Researcher: The target is a YbaK/aminoacyl-tRNA synthetase-associated domain-containing protein: MTQAIEETVRRRLEQLGVEHQLIPCDPELADTAAFCAAYGYALEDSANTILVVGKSTPPRYAVCVVLAVNRLDVNRVVRDRLGVRRASFASAEETSDLAGMMLGGVTVFGLPPGLPVWVDARVMERERIVLGGGSRSVKVEASPAILRAIPGVEVVEGLAR

The starting design is a 70-residue minibinder: MTRRQRREQRRFIRKLRRVSRDLLENFPGNKEIIEALFDFLIEIVRRGDLTDDDYDEVDDMVNDLYLKLN

This is the structural model for those sequences.
Amino acid sequence: MTQAIEETVRRRLEQLGVEHQLIPCDPELADTAAFCAAYGYALEDSANTILVVGKSTPPRYAVCVVLAVNRLDVNRVVRDRLGVRRASFASAEETSDLAGMMLGGVTVFGLPPGLPVWVDARVMERERIVLGGGSRSVKVEASPAILRAIPGVEVVEGLAR
Amino acid sequence: MTRRQRREQRRFIRKLRRVSRDLLENFPGNKEIIEALFDFLIEIVRRGDLTDDDYDEVDDMVNDLYLKLN
Repeated sequence: MTQAIEETVRRRLEQLGVEHQLIPCDPELADTAAFCAAYGYALEDSANTILVVGKSTPPRYAVCVVLAVNRLDVNRVVRDRLGVRRASFASAEETSDLAGMMLGGVTVFGLPPGLPVWVDARVMERERIVLGGGSRSVKVEASPAILRAIPGVEVVEGLAR
Repeated sequence: MTRRQRREQRRFIRKLRRVSRDLLENFPGNKEIIEALFDFLIEIVRRGDLTDDDYDEVDDMVNDLYLKLN
């Protein structure tokens, strides 16, 4: 299961054709703060990938990419963009069902078609970023330009506070 | 408390408990921090009399921890 998603992510990164590095990491050090401290990355260059659900019938989802030092604006910006009255972080079960990924390992690389991907504009201001790699055993380092290579990705001003 | 306020309180506590469970199951090395924050926030919400701004502040604290771990 974890190896399958890692392989999917690796294949998608190769298909994008954009320069990147895969960083193997100790799963016990995969949370953002531990990873940055142990592997020598600035927290300001770490980008977190978060699945958000809007309460509707059927539920509406978006994948949001924001810097770890910022706050995703779920209760206003994401809610309004989804067109719902309430939004929240998707459950671990929803994340597994929709993306095949666990919390702490969510990535934009290898998502099923049809999930909107929104990137906070400040992410694009970094020279290099570190992103989840689909599991807690690997991260992806690349220029934020790699996110624009993903079809349908939108850069959003003020997605994060 | 009004009926609407009680409904909002119950809904919010259910959300806090769900998020706490997800984090505890996926980040066991952070158990103490997760439990401390969520126990504190649930008690605040349970006592009642929260304004909309108070709920937003609780959400901000949850969001800060959620993003730090993920």

Where do they meet?

Modeller: The binder's first helix lies along target residues Arg86 to Ala92, and the following loop reaches target Leu103 and Gly104. Its third helix covers the target's hydrophobic Ile50 and Phe89, with acidic side chains facing target Arg71 and Arg161. All structures and outcomes here are computed predictions, plausible but unconfirmed by measurement.

Researcher: The first step puts isoleucine in place of Asp64 and lysine in place of Leu67 in the binder's third helix. The aspartate pairs with target Arg71; the leucine touches target Asn48, Ile50 and Arg71. Does this raise, lower or preserve predicted binding?

Modeller: It lowers it sharply, leaving no reliable pose. Losing a salt bridge and putting charge on a hydrophobic patch could both hurt, but their effects can't be separated. The starting design remains our baseline, the best so far.

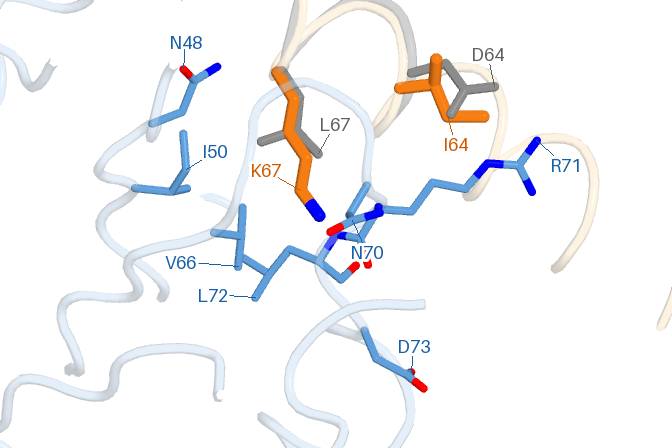
Isoleucine in place of Asp64 and lysine in place of Leu67, overlaid on the earlier pose, with old side chains gray, new ones orange and target residues, including Ile50 and Arg71, blue. In every panel, a dashed line is a polar contact in that particular model; only those that persist from model to model count as bonds in the text.

Researcher: Next is alanine in place of Lys68, a third-helix residue that grazes target Asp31, Thr32 and Ala33. Can this variant out-bind the baseline in the model?

Modeller: No, it falls short, and its placement becomes uncertain. Such faint contacts don't explain the loss.

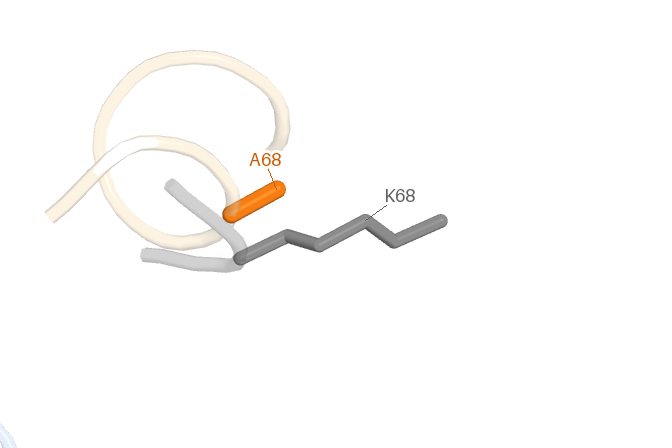
Alanine in place of binder Lys68, with no target residue close enough to draw.

Researcher: Binder Leu67 rests against target Ile50 and Arg71, with a backbone hydrogen bond to target Asn48. Is methionine in its place tolerated without loss of predicted affinity?

Modeller: Yes, and it even improves, so this becomes the baseline. Methionine keeps the hydrogen bond and nestles against target Asn48, Ile50 and Val66, while binder Lys68 and Leu69 engage target Thr32 and Asp31, respectively. A longer, unbranched chain probably fits this hollow better.

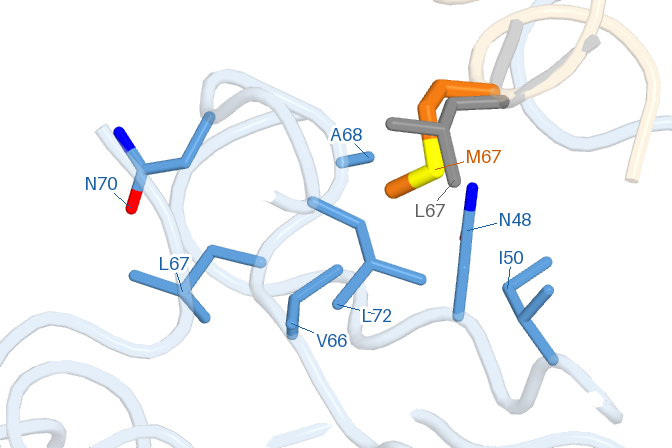
Methionine in place of binder Leu67, near target Asn48, Ile50 and Val66.

Researcher: One helical turn back, binder Asn63 touches target Arg71 and Phe89. What does aspartate in its place do to predicted binding?

Modeller: It lowers it, and no dependable pose emerges. Despite the nearby arginine, a charge may be costly to bury beside an aromatic ring.

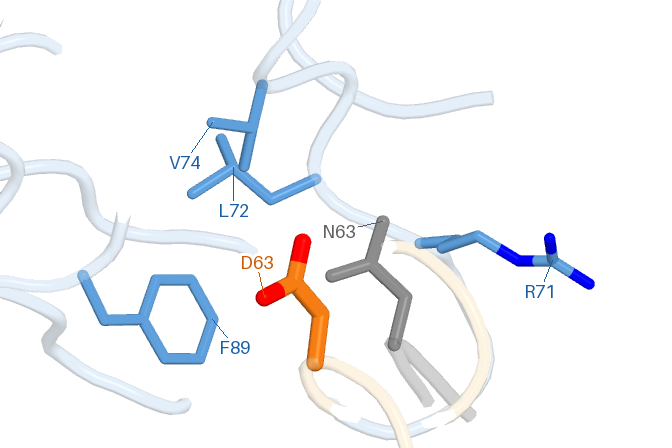
Aspartate in place of binder Asn63, near target Arg71 and Phe89.

Researcher: The binder's terminal Asn70 touches target Ile50 and hydrogen-bonds to the backbone of target Gly104. With leucine in its place, can the design out-bind the baseline?

Modeller: Yes, it is predicted to, and leucine is kept. It lies against target Asn48 and Ile50 and forms backbone hydrogen bonds with target Thr32. Binder Tyr66 and Met67 gain packing, although the first helix loses some contacts. Leucine plausibly extends the hydrophobic cluster.

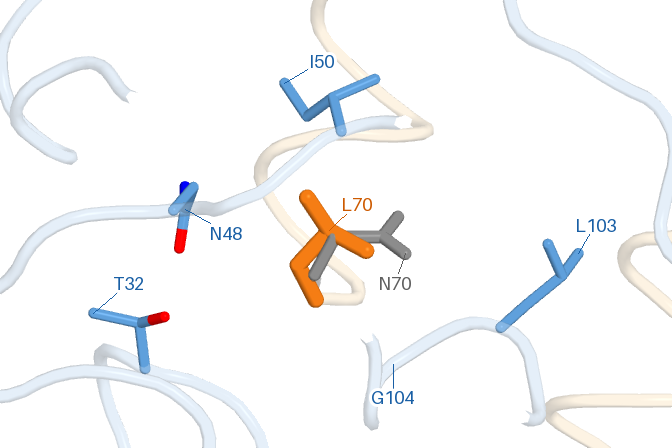
Leucine in place of binder Asn70, near target Thr32, Asn48 and Ile50.

Researcher: Binder Asp59, in the third helix, now only brushes target Asn75. Is glutamate in its place tolerated?

Modeller: Yes, with predicted affinity about unchanged. Glutamate brushes the same residue, so the extra length seems to add nothing. The baseline keeps aspartate.

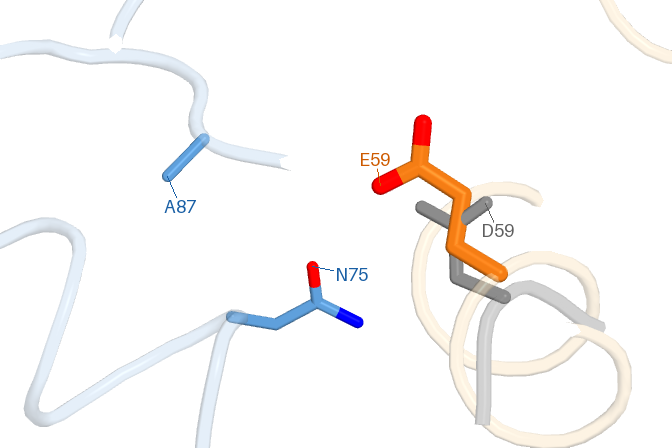
Glutamate in place of binder Asp59, near target Asn75 and Ala87.

Researcher: In the first helix, binder Asp22 sits against target Ala92 and hydrogen-bonds to its backbone. Does glutamine in its place raise, lower or preserve binding?

Modeller: It greatly lowers predicted binding. Glutamine touches target Ser91 instead, without that bond, and binder Phe27 loses target Gly104. The short carboxylate probably anchors this helix by accepting a backbone hydrogen bond at close range.

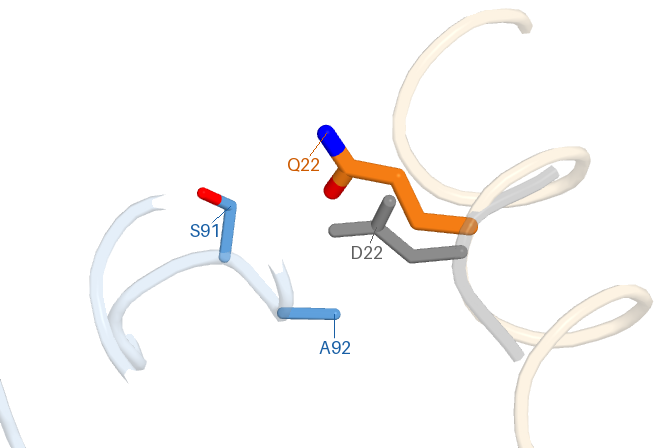
Glutamine in place of binder Asp22, near target Ser91 and Ala92.

Researcher: Binder Asp60, in the third helix, hydrogen-bonds to target Asn75 and forms salt bridges with target Arg76 and Arg161. Can leucine in its place beat the baseline?

Modeller: No, its predicted binding falls short. Leucine merely skims target Arg161, and presumably offers nothing to replace those polar interactions.

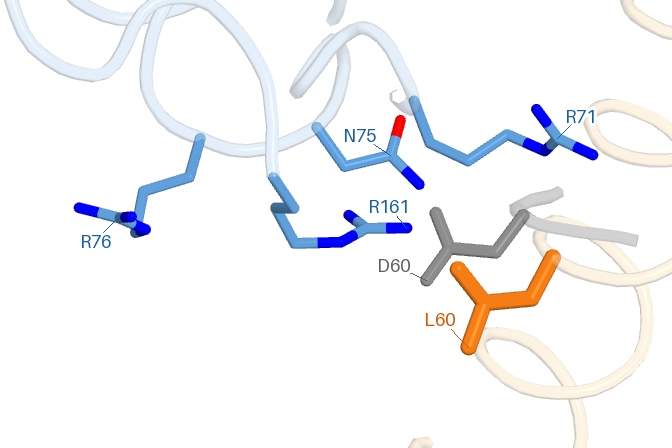
Leucine in place of binder Asp60, near target Asn75, Arg76 and Arg161.

Researcher: Now the binder takes glutamine in place of Arg11 and leucine in place of Tyr66. The first-helix arginine sits near the similarly charged target Arg86; the third-helix tyrosine touches target Phe89 and Leu103. Is the pair tolerated?

Modeller: No, predicted affinity drops. Glutamine has no lasting contact and leucine retains only target Phe89, though binder Asp56 gains a salt bridge to target Arg86. Reduced packing may be responsible, but neither mutation is isolated.

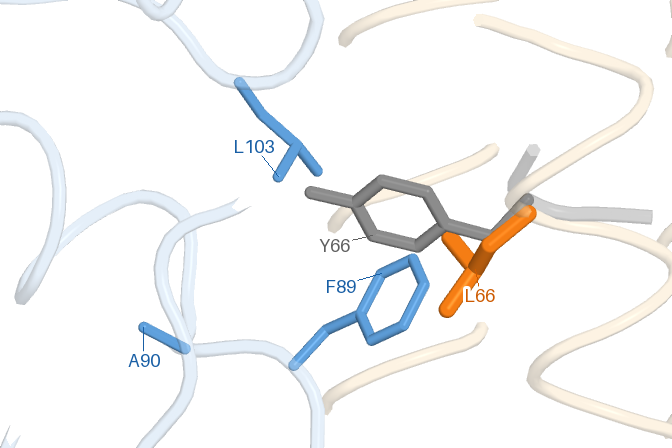
Leucine in place of binder Tyr66, near target Phe89 and Leu103.

Researcher: What about just asparagine in place of Tyr66, the binder's link between target Phe89 and Leu103? Does predicted binding rise, fall or hold?

Modeller: It falls. Asparagine reaches only target Phe89, binder Phe27 loses target Gly104, and binder Lys15 approaches the positive target Arg86. A small side chain apparently cannot span both hydrophobic residues.

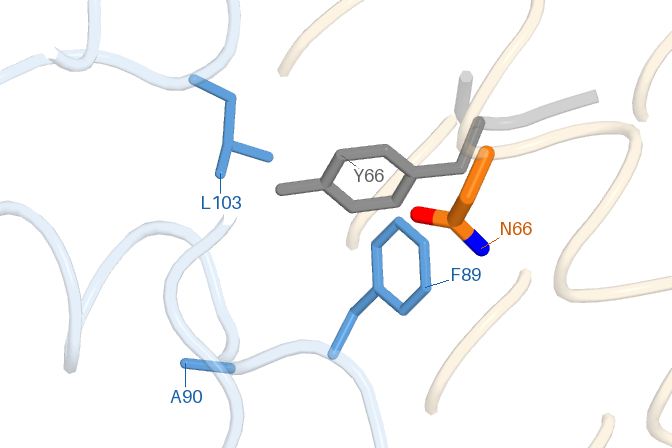
Asparagine in place of binder Tyr66, near target Phe89 and Leu103.

Researcher: Binder Lys15, in the first helix, has no persistent target contact. Can a variant with tyrosine in its place out-bind the baseline?

Modeller: Yes, in the model it can, and it becomes the baseline. Tyrosine rests on target Ser88. Binder Asp56 pairs with target Arg79 and binder Asp59 hydrogen-bonds to target Asn75, though binder Arg11 nears target Lys55. Added packing and less positive charge beside a basic surface may both help.

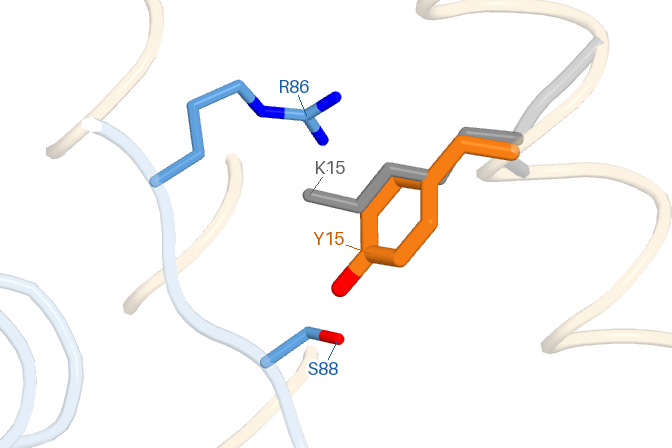
Tyrosine in place of binder Lys15, near target Arg86 and Ser88.

Researcher: The next step gives the binder valine in place of Phe12 and threonine in place of Asp59. The first-helix phenylalanine has no regular target partner; the aspartate touches and hydrogen-bonds to target Asn75. Are these tolerated?

Modeller: Yes, with computed affinity essentially level, so neither is adopted. Threonine keeps the hydrogen bond, suggesting charge is dispensable there, and valine finds no partner. Binder Asp56 trades its salt bridge for a backbone hydrogen bond with target Asn75, and binder Asp22 loses contact with target Leu103.

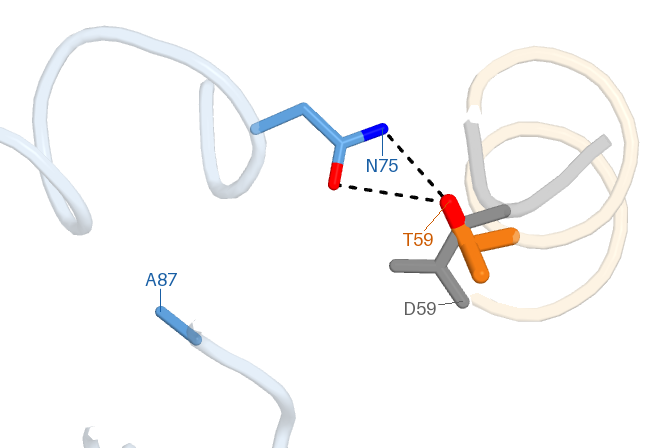
Threonine in place of binder Asp59, near target Asn75 and Ala87.

Researcher: Consider histidine in place of Arg4 and tryptophan in place of Tyr66 on the binder. The first-helix arginine makes no stable target contact, while the tyrosine spans target Phe89 and Leu103. Does this raise, lower or preserve predicted binding?

Modeller: It raises it, and both mutations carry forward. Tryptophan holds the same partners, while histidine remains unengaged. Binder Arg18 replaces Arg11 near target Lys55. The larger ring may cover the patch better, though the paired change leaves the credit uncertain.

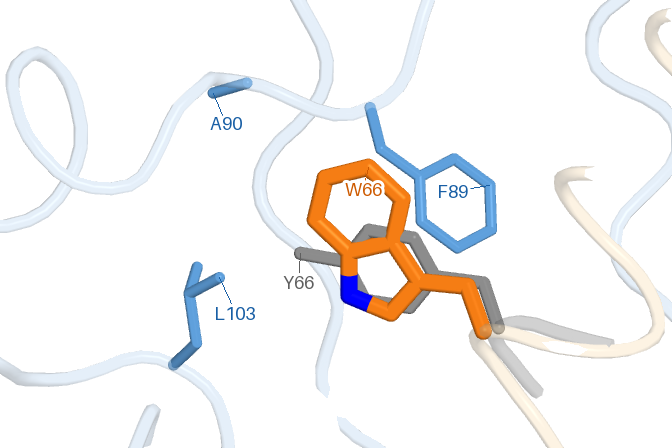
Tryptophan in place of binder Tyr66, near target Phe89 and Leu103.

Researcher: The binder's loop residue Phe27 leans on target Leu103 and Gly104. Can histidine in its place outdo the baseline?

Modeller: No, modelled binding is weaker. Histidine only grazes target Asp31, and binder Met67 loses its packing against target Asn48. The smaller, more polar ring probably suits this nonpolar spot poorly.

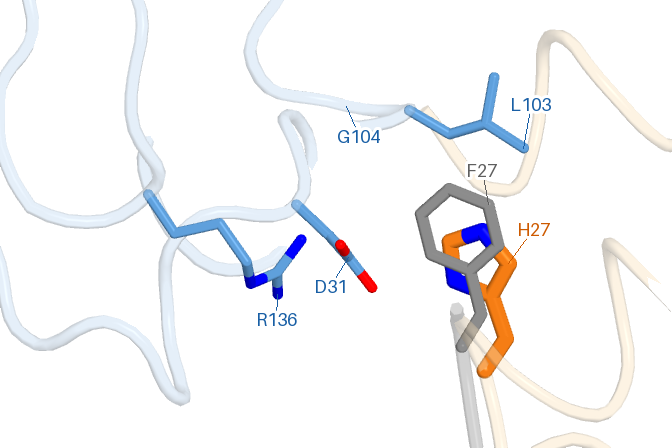
Histidine in place of binder Phe27, near target Asp31, Leu103 and Gly104.

Researcher: Alanine in place of binder Lys68 comes up again, with the lysine now near the positive target Arg71. Is it tolerated here?

Modeller: Yes, predicted affinity is about the same, and the baseline keeps lysine. Alanine scarcely reaches that arginine, and removing the like charge brings no evident gain. Given the earlier loss, this mutation's effect seems to depend on the surrounding design.

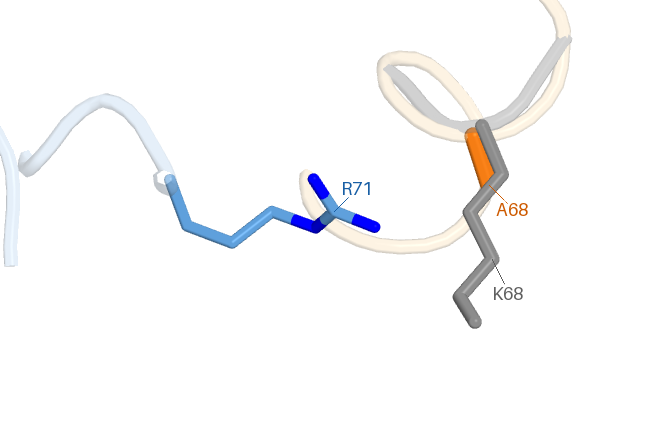
Alanine in place of binder Lys68, near target Arg71.

Researcher: Binder Met67 now touches target Asn48, Ile50, Val66, Arg71, Leu72 and Phe89. Does restoring leucine in its place raise, lower or preserve predicted binding?

Modeller: It lowers it. Leucine retains only target Ile50, Arg71 and Phe89, and binder Asp64 loses its salt bridge to target Arg161. This again suggests that methionine's reach and flexibility matter.

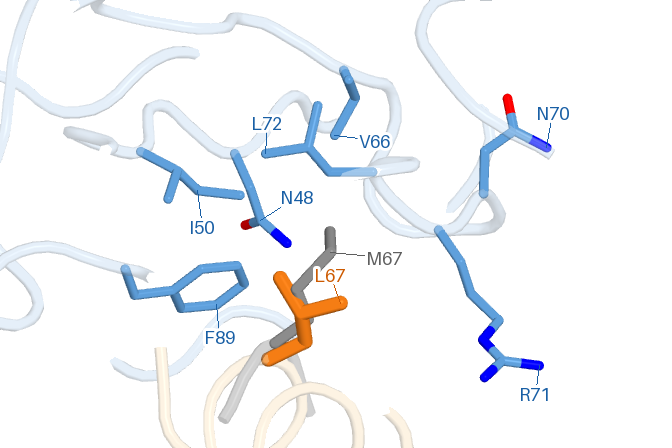
Leucine in place of binder Met67, near target Ile50, Val66, Leu72 and Phe89.

Researcher: Binder Asn30 lies in a loop without a consistent target contact. Can a design with histidine in its place out-bind the baseline?

Modeller: No, the prediction is a tie, so asparagine stays. Histidine doesn't engage the target either, which likely explains why.

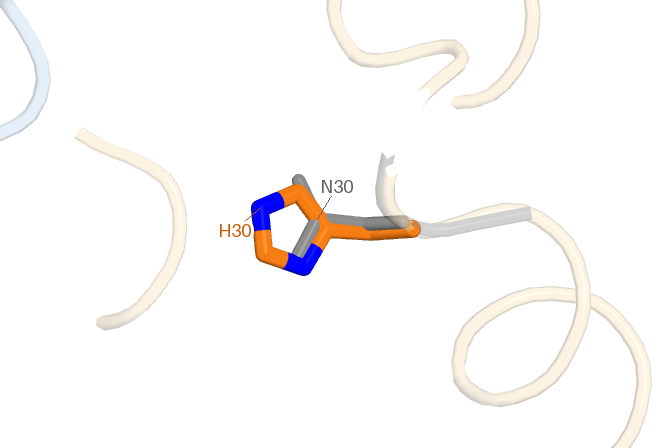
Histidine in place of binder Asn30, with no target residue near enough to show.

Researcher: Binder Asn26 ends the first helix, against target Leu103. Is aspartate in its place tolerated?

Modeller: No, predicted affinity declines. Aspartate touches the same leucine, so the contacts don't explain it, although charge beside a hydrophobic group may be unfavorable.

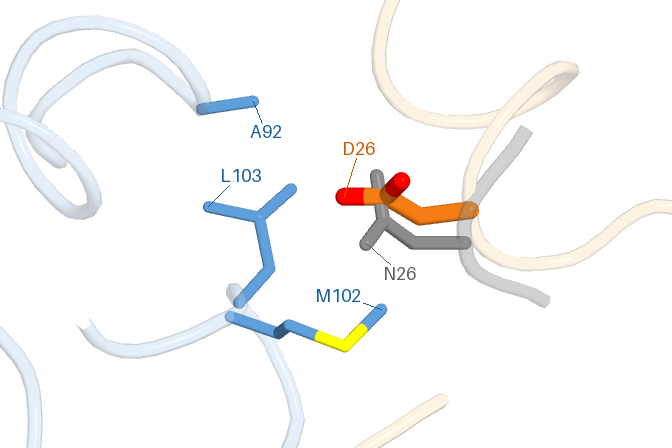
Aspartate in place of binder Asn26, near target Ala92, Met102 and Leu103.

Researcher: Which design is best overall?

Modeller: The one carrying His4, Tyr15, Trp66, Met67 and Leu70. It has a confidently modelled interface and is predicted to bind far better than the start: MTRHQRREQRRFIRYLRRVSRDLLENFPGNKEIIEALFDFLIEIVRRGDLTDDDYDEVDDMVNDLWMKLL

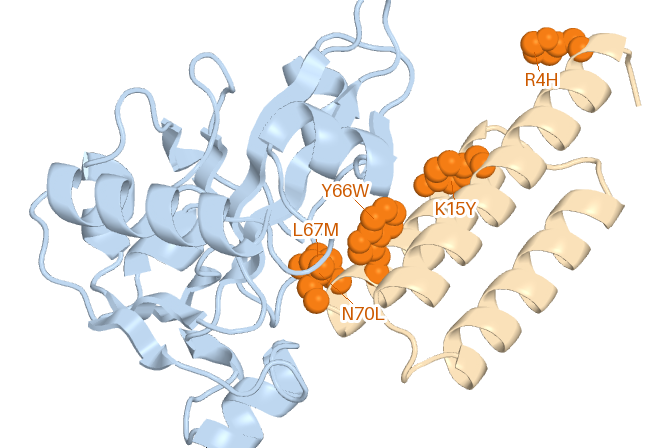
The final complex, with the target pale blue, the binder pale orange and side chains that differ from the start as orange spheres.

Researcher: What does this target want from a binder?

Modeller: The predictions favor a hydrophobic cluster at the binder's end: a large aromatic at 66 spanning target Phe89 and Leu103, flexible methionine at 67 reaching target Ile50 and Val66, and leucine at 70 against target Asn48 and Ile50. They also favor phenylalanine at binder position 27 on target Leu103, and tyrosine at 15 on target Ser88.

Around that packing, they favor binder Asp22 bonding to the backbone of target Ala92, and binder Asp60 facing target Asn75 and Arg161. Binder Asp64 probably helps by pairing with target arginines, though it never changes alone. Binder position 59 accepts other polar side chains, and 12 and 30 appear permissive. The predictions argue against shrinking the side chain at binder position 66, making 27 more polar, replacing the aspartates at 22 and 60, or turning the neutral Asn26 and Asn63 into acids beside the target's hydrophobic surface.